# Shaping an antibody against a Flavobacteriaceae repressor

The starting design is an antibody Fv modelled against the C-terminal region of a Flavobacteriaceae transcriptional repressor, where it sits mainly along one helix. Nothing is measured in a lab: structures and outcomes alike are computed.

Target: MVYPLYNDGNVYTILENTFLNSLKSFSLYEKKHGCPTNNLINEIGDHEKVYQRALKNIIEEWKTALIDLLERGKAENSIKKDISSTAVAVYLISSFEGIRGIRKLYDDDIVINDYLNGLSIYLKQLKH

Starting design: VH: DVKLQESGGGSVKLGGSLKLSCVVSGFSIRYLAMSWVRQTPEKRLELVAVIYYDESNKYYPDNVKGRFTISRDNAENTLYLQMSSLKSEDTALYYCARLPGPFRPDAYWGQGTSVTVSS VL: DIQLTQSPASLAVSLGQRATISCRASQSVILYGNKLLHWYQHKPGQPPKLLIKYIDELVSGVPARFSGSGSGTDFTLNIHPVEEEDTATYYCQHSLAYPFTFGGGTKLEIK

A model of the two together, with the target as the first chain:
């Protein structure tokens, strides 16, 4: 969630906890509703314009919050200054939506844990 | 200390134009969506423009679309609203605002600038 | 656009009693667990002040006598006990999709 992204503290810890907590929260929702969020975004957006605008707003607000956190990291010399915060934000959102889709193929959390390990590796590449 | 300071309001004839400004201090608008909200004489609150962090991404409700233009100057931390073809129903107190959204809980409002449209 | 209908339009309440203000949305403002409805207090000569965020989360510094509740399309702001300084107009606002819209307002007066 975007609200935790505006907390003080270590940028990498905030990023990892935000994605971990979001994955935990959506697990119960996805069991109840079936298909992964990629299907919901594409199918609902195609059929109902008000919900398409709502999903766009959610994604844009999430992207903006990630950009703000990454720019704070650059100012604090914890994030490399020569990376595109907008590109990284889109990549993080896309990877999160992707793993939510993939997880539905499995009964356990092994693939989620692999995703989180990969996320940790990716985030370390942003270190200044 | 957060402060949003609107200016540029006043009296104008039907069909006229005004440009409102909002200087923001205490936080950067660089990566935030910012809005103009007006309070009508009937005490209704209406969003009249929003601009995303990227200036090419803007939204206007139908009743002002084509007549109002929102813009931003991130270097001056300033938000603008260009109003043209003004109608009597545009008479209102205009606020510069950051509204709470899906992921940002904070709300910031200026004091407002008054716009009166008369025949 | 999503319409928010507030009721009542005005309310007179005795000091110390409970004020209850309703807001109904033309469609759900809860999307994937995001509770996209907020409450403001607006006093003359001041900008609107956020009281309740995300249906039921009290904003820091707001007295505990304010509370919010609801789900789906029906939401409530409660003030108990009502105090003299609560004389104001109260608005609900959704943040589901642009345009974000506001309820028509509820004017609270103390008898």
């Amino acid at each position: 969630m975007v609200y935790p992204l505006y907390n003080d503290g270590n940028v990498y810890t905030i990023l990892e906890n935000t994605f971990l907590n979001s994955l935990k929260s959506f697990s119960l929702y996805e069991k109840k509703h079936g298909c992964p969020t990629n299907n919901l975004i594409n199918e609902i957006g195609d059929h109902e314009k008000v919900y398409q605008r709502a999903l766009k707003n959610i994604i844009e607000e999430w992207k903006t919050a990630l950009i703000d956190l990454l720019e704070r990291g650059k100012a604090e010399n914890s994030i490399k200054k020569d990376i595109s915060s907008t590109a990284v934000a889109v990549y993080l959102i896309s990877s999160f939506e992707g793993i939510r889709g993939i997880r539905k193929l499995y009964d356990d959390d092994i693939v989620i844990n692999d995703y989180l390990n990969g996320l940790s590796i990716y985030l370390k590449q942003l270190k200044h | 200390d957060v402060k949003l300071q609107e200016s540029g309001g006043g009296s104008v004839k039907l069909g006229g134009s005004l440009k409102l400004s909002c200087v923001v201090s205490g936080f950067s608008i660089r990566y935030l969506a910012m809005s103009w909200v007006r309070q009508t004489p009937e005490k209704r609150l209406e969003l009249v423009a929003v601009i995303y962090y990227d200036e090419s991404n803007k939204y206007y409700p139908d009743n002002v679309k084509g007549r109002f233009t929102i813009s931003r100057d991130n270097a001056e931390n300033t938000l603008y609203l260009q109003m043209s073809s003004l109608k009597s129903e545009d008479t209102a107190l205009y606020y510069c605002a950051r509204l709470p959204g899906p992921f940002r809980p904070d709300a910031y409002w200026g004091q407002g600038t008054s716009v009166t449209v008369s025949s | 656009d999503i319409q928010l209908t507030q009721s009542p339009a005005s309310l007179a309440v005795s000091l110390g009693q409970r004020a209850t203000i309703s807001c109904r949305a033309s469609q759900s403002v809860i999307l994937y667990g995001n509770k996209l409805l907020h409450w403001y207090q607006h006093k003359p000569g001041q900008p609107p002040k956020l009281l309740i965020k995300y249906i039921d989360e009290l904003v820091s510094g707001v007295p505990a006598r304010f509370s919010g509740s609801g789900s789906g399309t029906d939401f409530t702001l409660n003030i108990h006990p009502v105090e003299e300084e609560d004389t104001a107009t109260y608005y609900c606002q959704h943040s589901l999709a642009y345009p974000f819209t506001f309820g028509g307002g509820t004017k609270l007066e103390i008898k």

Numbering is sequential along each chain, and binder residues are marked VH or VL. At the centre, VH Pro102 and Phe103 rest against target Ile58 and Glu61, and VH Arg98 forms a salt bridge with that glutamate. VH tyrosines cover the helix toward target Glu71, while VL covers the stretch from target Val50 to Ile58.

## Round 1

Should I prioritize VH Leu32→His + VH Tyr52→Arg when choosing which binders to make?

Prediction: No, deprioritize it; expected binding falls.

Beforehand, VH Tyr52 lies against target Glu60 and VH Leu32 grazes target Thr64. The variant cannot be placed reliably, so its contacts offer no explanation.

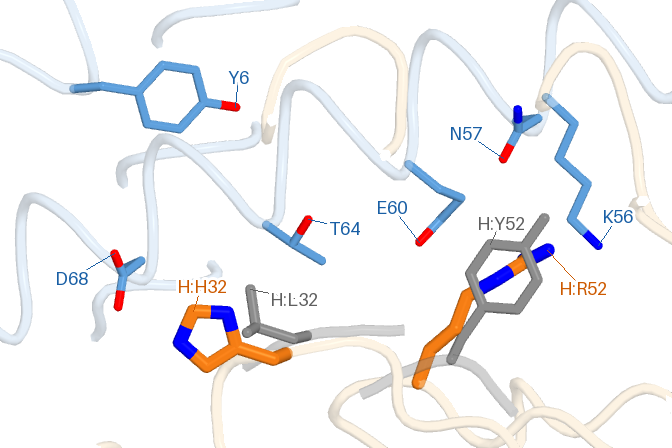
VH Leu32→His + VH Tyr52→Arg near target Glu60 and Thr64, with old side chains gray, new ones orange and target residues blue. Here and below, any dashes link polar atoms that lie close in one sampled model; the description keeps to bonds found in a majority of the models.

## Round 2

Can I order VH Leu32→Phe + VL Asn34→Ser without worrying about losing binding?

Prediction: No, binding likely drops sharply.

The original residues only skim target Thr64 and Ile58, respectively, and the variant's position is uncertain. A ring may fit poorly at VH 32, though neither round tests that alone.

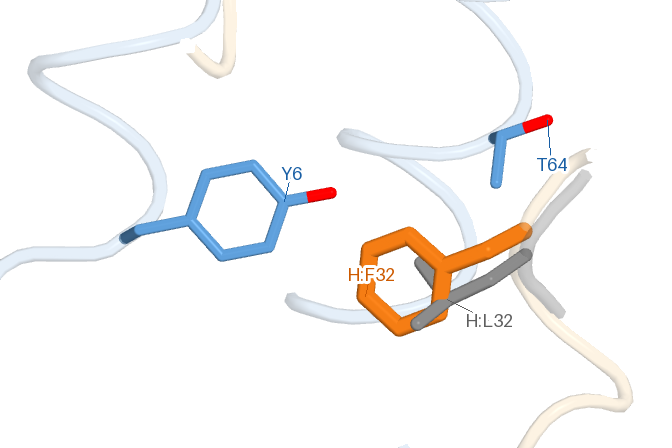
VH Leu32→Phe, laid onto the earlier pose, near target Tyr6 and Thr64.

## Round 3

Is complex formation favoured or disfavoured by VH Ala33→Pro + VL Ser28→Asp?

Prediction: Neither; modelled formation is about the same.

VH Pro33 settles against target Thr64, whereas the alanine only brushes target Glu61. VL Asp28 gives up a marginal touch on target Tyr51. The starting design remains the running best.

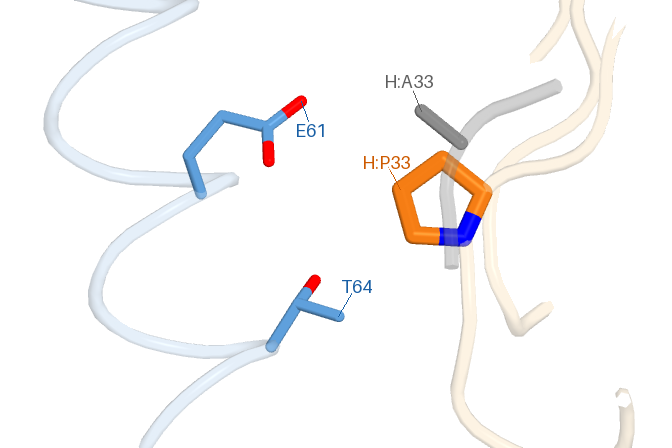
VH Ala33→Pro beside target Glu61 and Thr64.

## Round 4

Would VL Tyr32→Glu + VL Asn34→His tighten or loosen the grip on the target?

Prediction: It should tighten it.

VL Tyr32 leans on target Leu40 and Leu55. The glutamate instead meets target Pro36, hydrogen-bonds to target Thr37 and forms a salt bridge with target Arg100. VL His34 also makes fuller contact with target Ile58. Charge pairing plausibly helps, but either substitution could contribute. Both enter the running best.

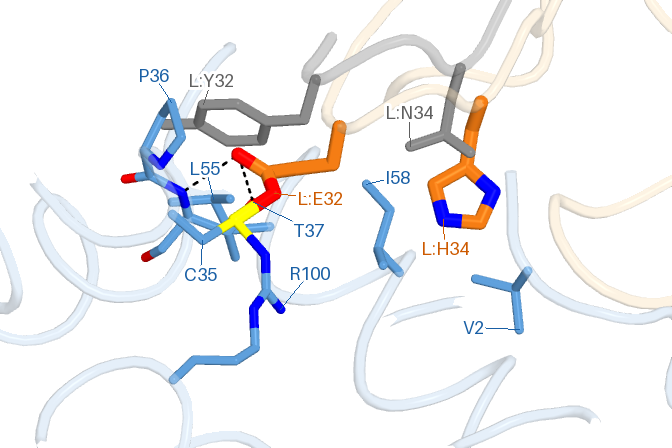
VL Tyr32→Glu + VL Asn34→His among target Pro36, Thr37, Ile58 and Arg100.

## Round 5

Does VH Asn57→Arg + VH Gly101→Ile weaken or strengthen association with the target?

Prediction: It weakens the modelled association.

VH Arg57 trades a hydrogen bond to target Lys56 for a salt bridge with target Glu60. VH Ile101 presses on target Glu61, which loses its salt bridge to VH Arg98, and VH Tyr52 leaves target Glu60. The added bulk may displace useful contacts.

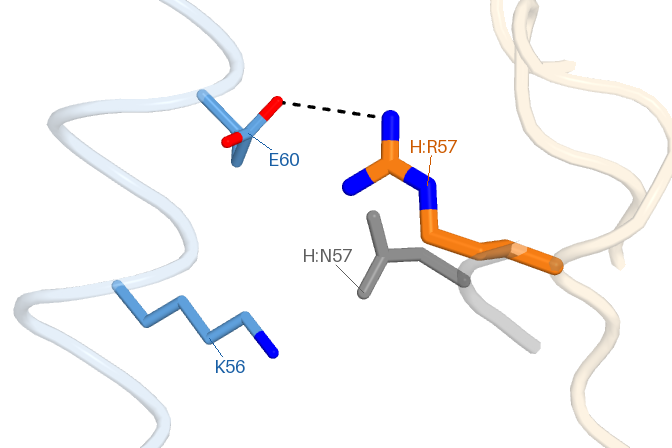
VH Asn57→Arg beside target Lys56 and Glu60.

## Round 6

Does VH Tyr53→Ser + VL Glu32→Met undermine what the running best already does well?

Prediction: Yes, it undermines predicted binding.

VH Ser53 loses the tyrosine's packing and its hydrogen bond to target Lys63. Uncharged VL Met32 keeps neither the salt bridge to target Arg100 nor the hydrogen bonds to target Thr37. Either loss could account for the decline.

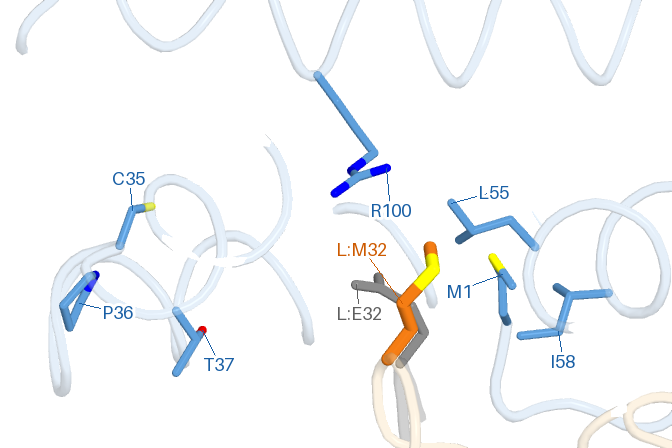
VL Glu32→Met near target Pro36, Thr37 and Arg100.

## Round 7

Does VH Arg104→Ile + VL Leu96→Gly deserve priority among binders to make?

Prediction: No; computed binding falls steeply.

In the running best, VH Arg104 pairs with target Asp68 and hydrogen-bonds to the backbone of target Thr64, while VL Leu96 covers target Ala54. Isoleucine cannot make those polar bonds, and glycine has no side chain to pack. With no dependable model of this complex, the cause stays uncertain.

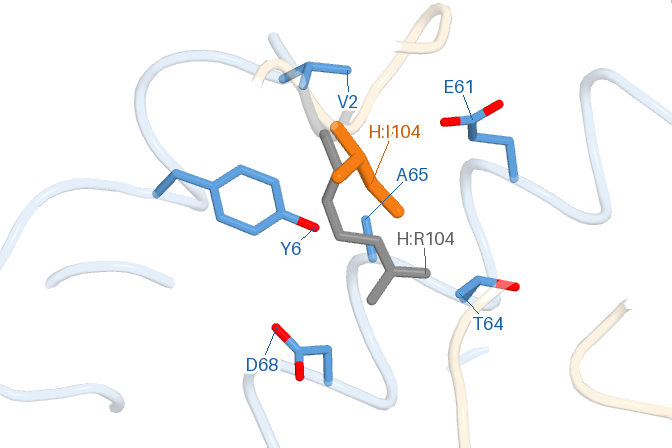
VH Arg104→Ile near target Thr64, Ala65 and Asp68.

## Round 8

Can I order VH Ser28→Thr + VL Tyr98→Val without fear of losing binding?

Prediction: Yes, binding should improve.

VL Val98 keeps the backbone hydrogen bond to target Arg53 and adds packing there, perhaps because a compact side chain fits more closely. VH 28 has no lasting target contact before or after, although VH Leu32 now meets target Thr64. Both substitutions carry forward, their separate effects unknown.

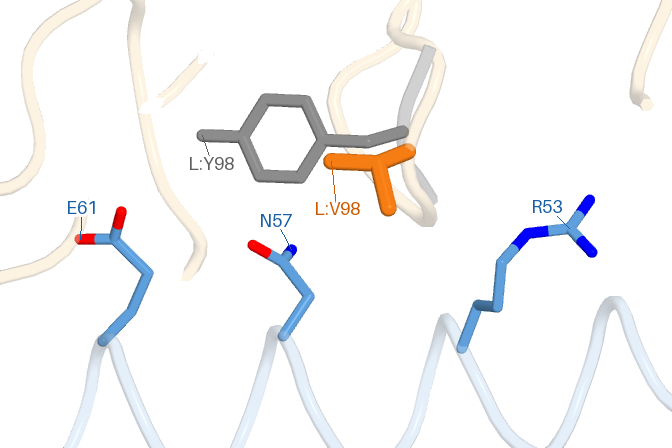
VL Tyr98→Val near target Arg53 and Asn57.

## Round 9

Does VH Tyr52→Ile + VL Ser95→Asn favour or disfavour complex formation?

Prediction: Formation is expected to be disfavoured.

VH Tyr52 hydrogen-bonds to target Asn57 and lies against target Glu60; isoleucine, lacking ring and hydroxyl, hardly reaches either. The salt bridge from VH Arg98 also disappears. VL 95 keeps its backbone bond to target Asn57, which suggests, without proving, that the tyrosine is the greater loss.

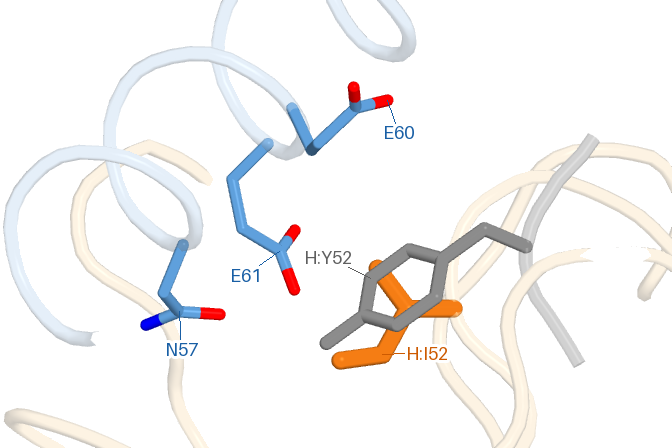
VH Tyr52→Ile beside target Asn57, Glu60 and Glu61.

## Round 10

Would VH Asn57→Asp + VL His34→Tyr tighten or loosen the binder's hold?

Prediction: It should loosen it.

VH Asn57 hydrogen-bonds to both target Lys56 and Glu60. Aspartate pairs with the lysine but brings negative charge close to the glutamate, possibly offsetting that attraction. VL Tyr34 retains the histidine's contact with target Ile58 but not with target Val2.

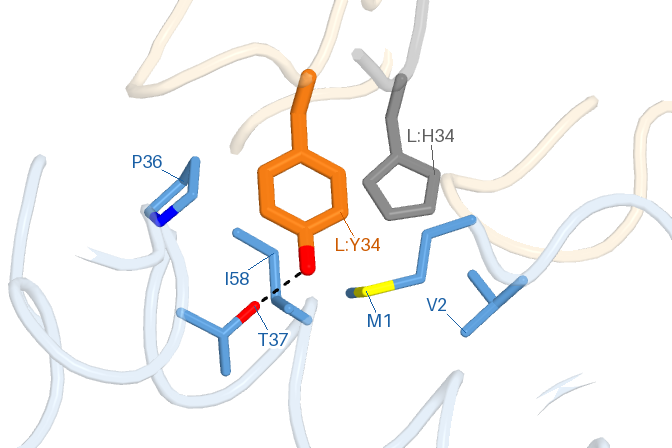
VL His34→Tyr near target Val2 and Ile58.

## Round 11

Does the VH Ala33→Trp + VL Glu32→Lys variant weaken or strengthen the association?

Prediction: It greatly weakens the computed association.

VL Lys32 rests on target Leu40 and loses the salt bridge to target Arg100, as expected of a charge reversal. Bulky VH Trp33 reaches target Asn57 and Glu61, while VH Arg98 loses its pairing with that glutamate. Both charge and crowding may matter.

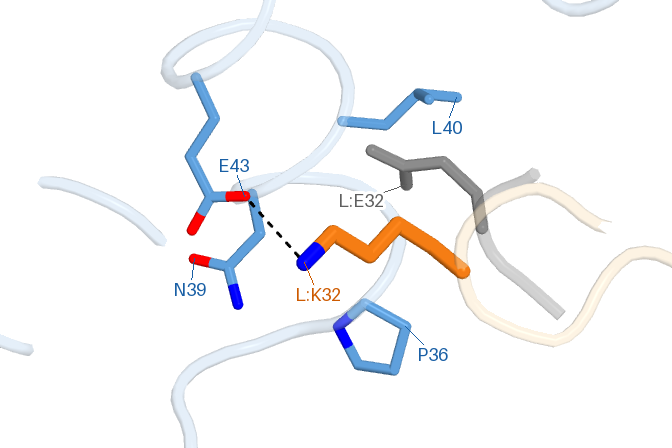
VL Glu32→Lys near target Pro36, Leu40 and Glu43, with the old binder laid onto the new pose.

## Round 12

Does VH Tyr31→Pro + VL Leu31→Phe undercut the strengths of the running best?

Prediction: Yes, expected binding suffers.

VH Pro31 touches target Tyr6 and Asp68 in place of the tyrosine's partners, target Ile67 and Glu71. VL Phe31 spreads beyond target Leu55 and Ile58 to Leu40, Tyr51 and Ala54. Meanwhile, VH Arg104 loses its salt bridge. The broader VL packing apparently does not compensate for the VH changes.

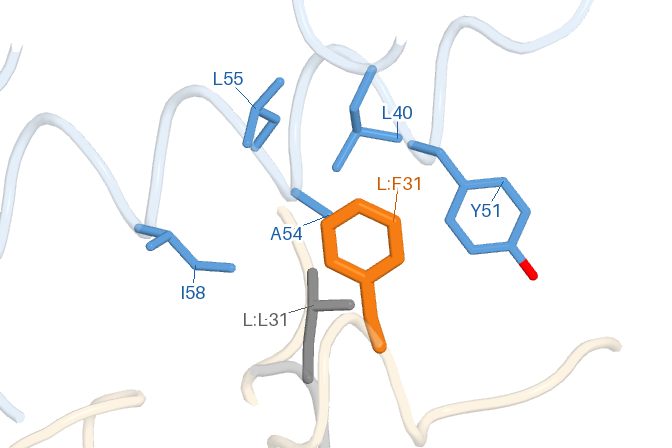
VL Leu31→Phe among target Leu40, Tyr51, Ala54, Leu55 and Ile58.

## Round 13

Should I prioritize making VH Leu32→Ser + VH Pro102→Ser?

Prediction: No particular reason; modelled binding is essentially unchanged.

VH Ser102 replaces packing on target Ile58 and Glu61 with hydrogen bonds to that glutamate. These may balance the lost VH Arg98 salt bridge and the fainter contact of VH Ser32 with target Thr64. Neither substitution is kept.

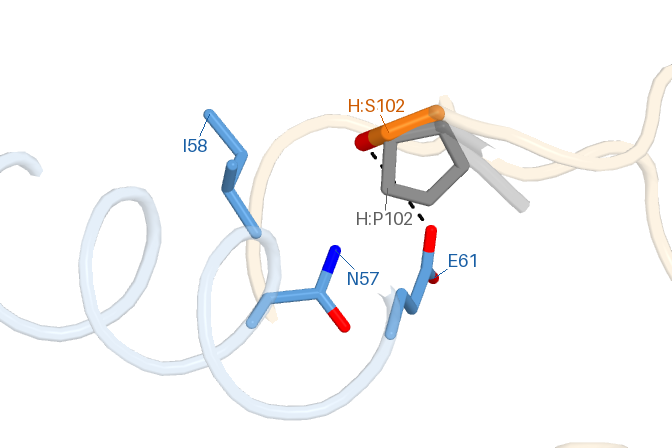
VH Pro102→Ser beside target Ile58 and Glu61.

## Round 14

Can I order VH Leu99→Phe + VH Arg104→Tyr without risking a loss of binding?

Prediction: Yes, binding is expected to improve.

VH 104 exchanges its salt bridge with target Asp68 for packing against target Tyr6, and VH Tyr31 gains contact with that aspartate. An aromatic neighbour may suit the target tyrosine. VH 99 makes no steady target contact in either form, so any contribution is probably indirect. Both substitutions join the running best.

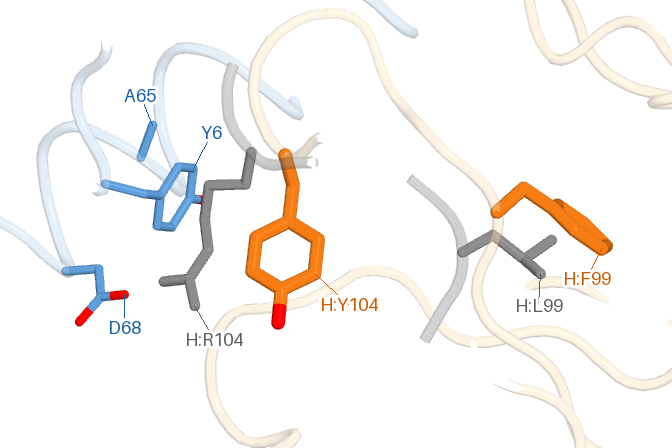
VH Leu99→Phe + VH Arg104→Tyr with target Tyr6, Ala65 and Asp68.

## Round 15

Is complex formation favoured or disfavoured by VH Asn57→Glu + VH Tyr104→Arg?

Prediction: Modelled formation is disfavoured.

VH Arg104 regains its salt bridge to target Asp68 but gives up target Tyr6. VH Glu57, replacing an asparagine now only lightly engaged, pairs with target Lys56 yet sits near like-charged target Glu60. Lost aromatic packing, repulsion or both could be responsible.

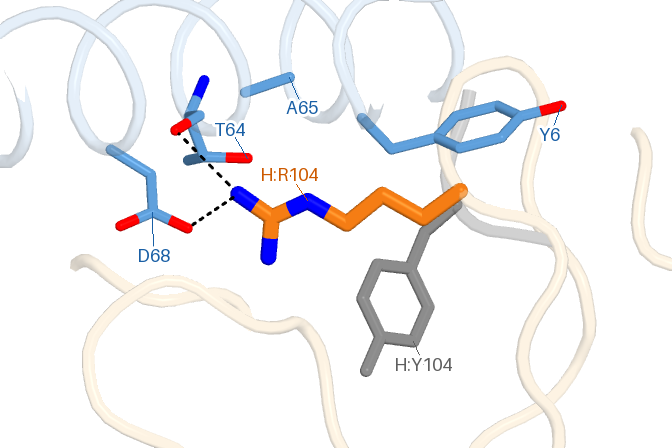
VH Tyr104→Arg near target Tyr6, Thr64 and Asp68.

## The final design and what the target wants

The best design comes from round 14: VH: DVKLQESGGGSVKLGGSLKLSCVVSGFTIRYLAMSWVRQTPEKRLELVAVIYYDESNKYYPDNVKGRFTISRDNAENTLYLQMSSLKSEDTALYYCARFPGPFYPDAYWGQGTSVTVSS VL: DIQLTQSPASLAVSLGQRATISCRASQSVILEGHKLLHWYQHKPGQPPKLLIKYIDELVSGVPARFSGSGSGTDFTLNIHPVEEEDTATYYCQHSLAVPFTFGGGTKLEIK

It carries VH Ser28→Thr + VH Leu99→Phe + VH Arg104→Tyr + VL Tyr32→Glu + VL Asn34→His + VL Tyr98→Val. Its predicted binding is far better than the start's, with moderate confidence in the modelled interface.

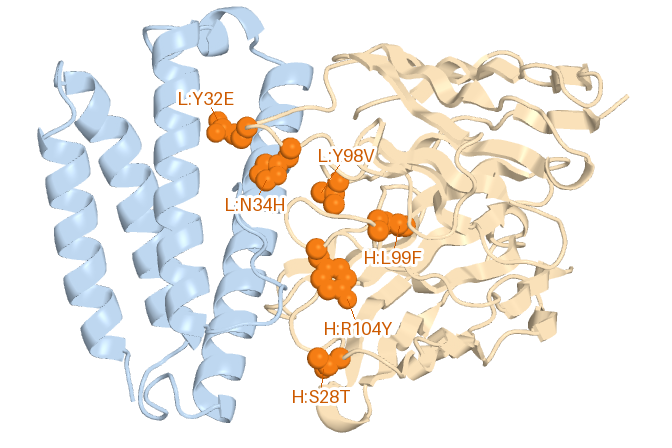
The final complex, with the target pale blue, the binder pale orange and side chains that differ from the start as orange spheres.

Because substitutions come in pairs, preferences at single positions are inferences. The predictions favour an aromatic VH surface: Tyr31 and Tyr53 on target Ile67, Tyr52 on target Asn57 and Glu60, Phe103 on target Trp62, and Tyr104 on target Tyr6. On VL, they favour an acidic residue at 32 facing target Arg100, histidine at 34 against target Ile58, compact valine at 98 on target Arg53, and leucines at 31 and 96 over target Ala54.

They disfavour either charge at VH 57, which faces both target Lys56 and Glu60, as well as aromatic rings at VH 32 or 33 and a positive charge at VL 32. They also favour leaving room for VH Arg98 to pair with target Glu61: the only variant that loses this bridge without falling behind supplies a new side-chain hydrogen bond to the same glutamate.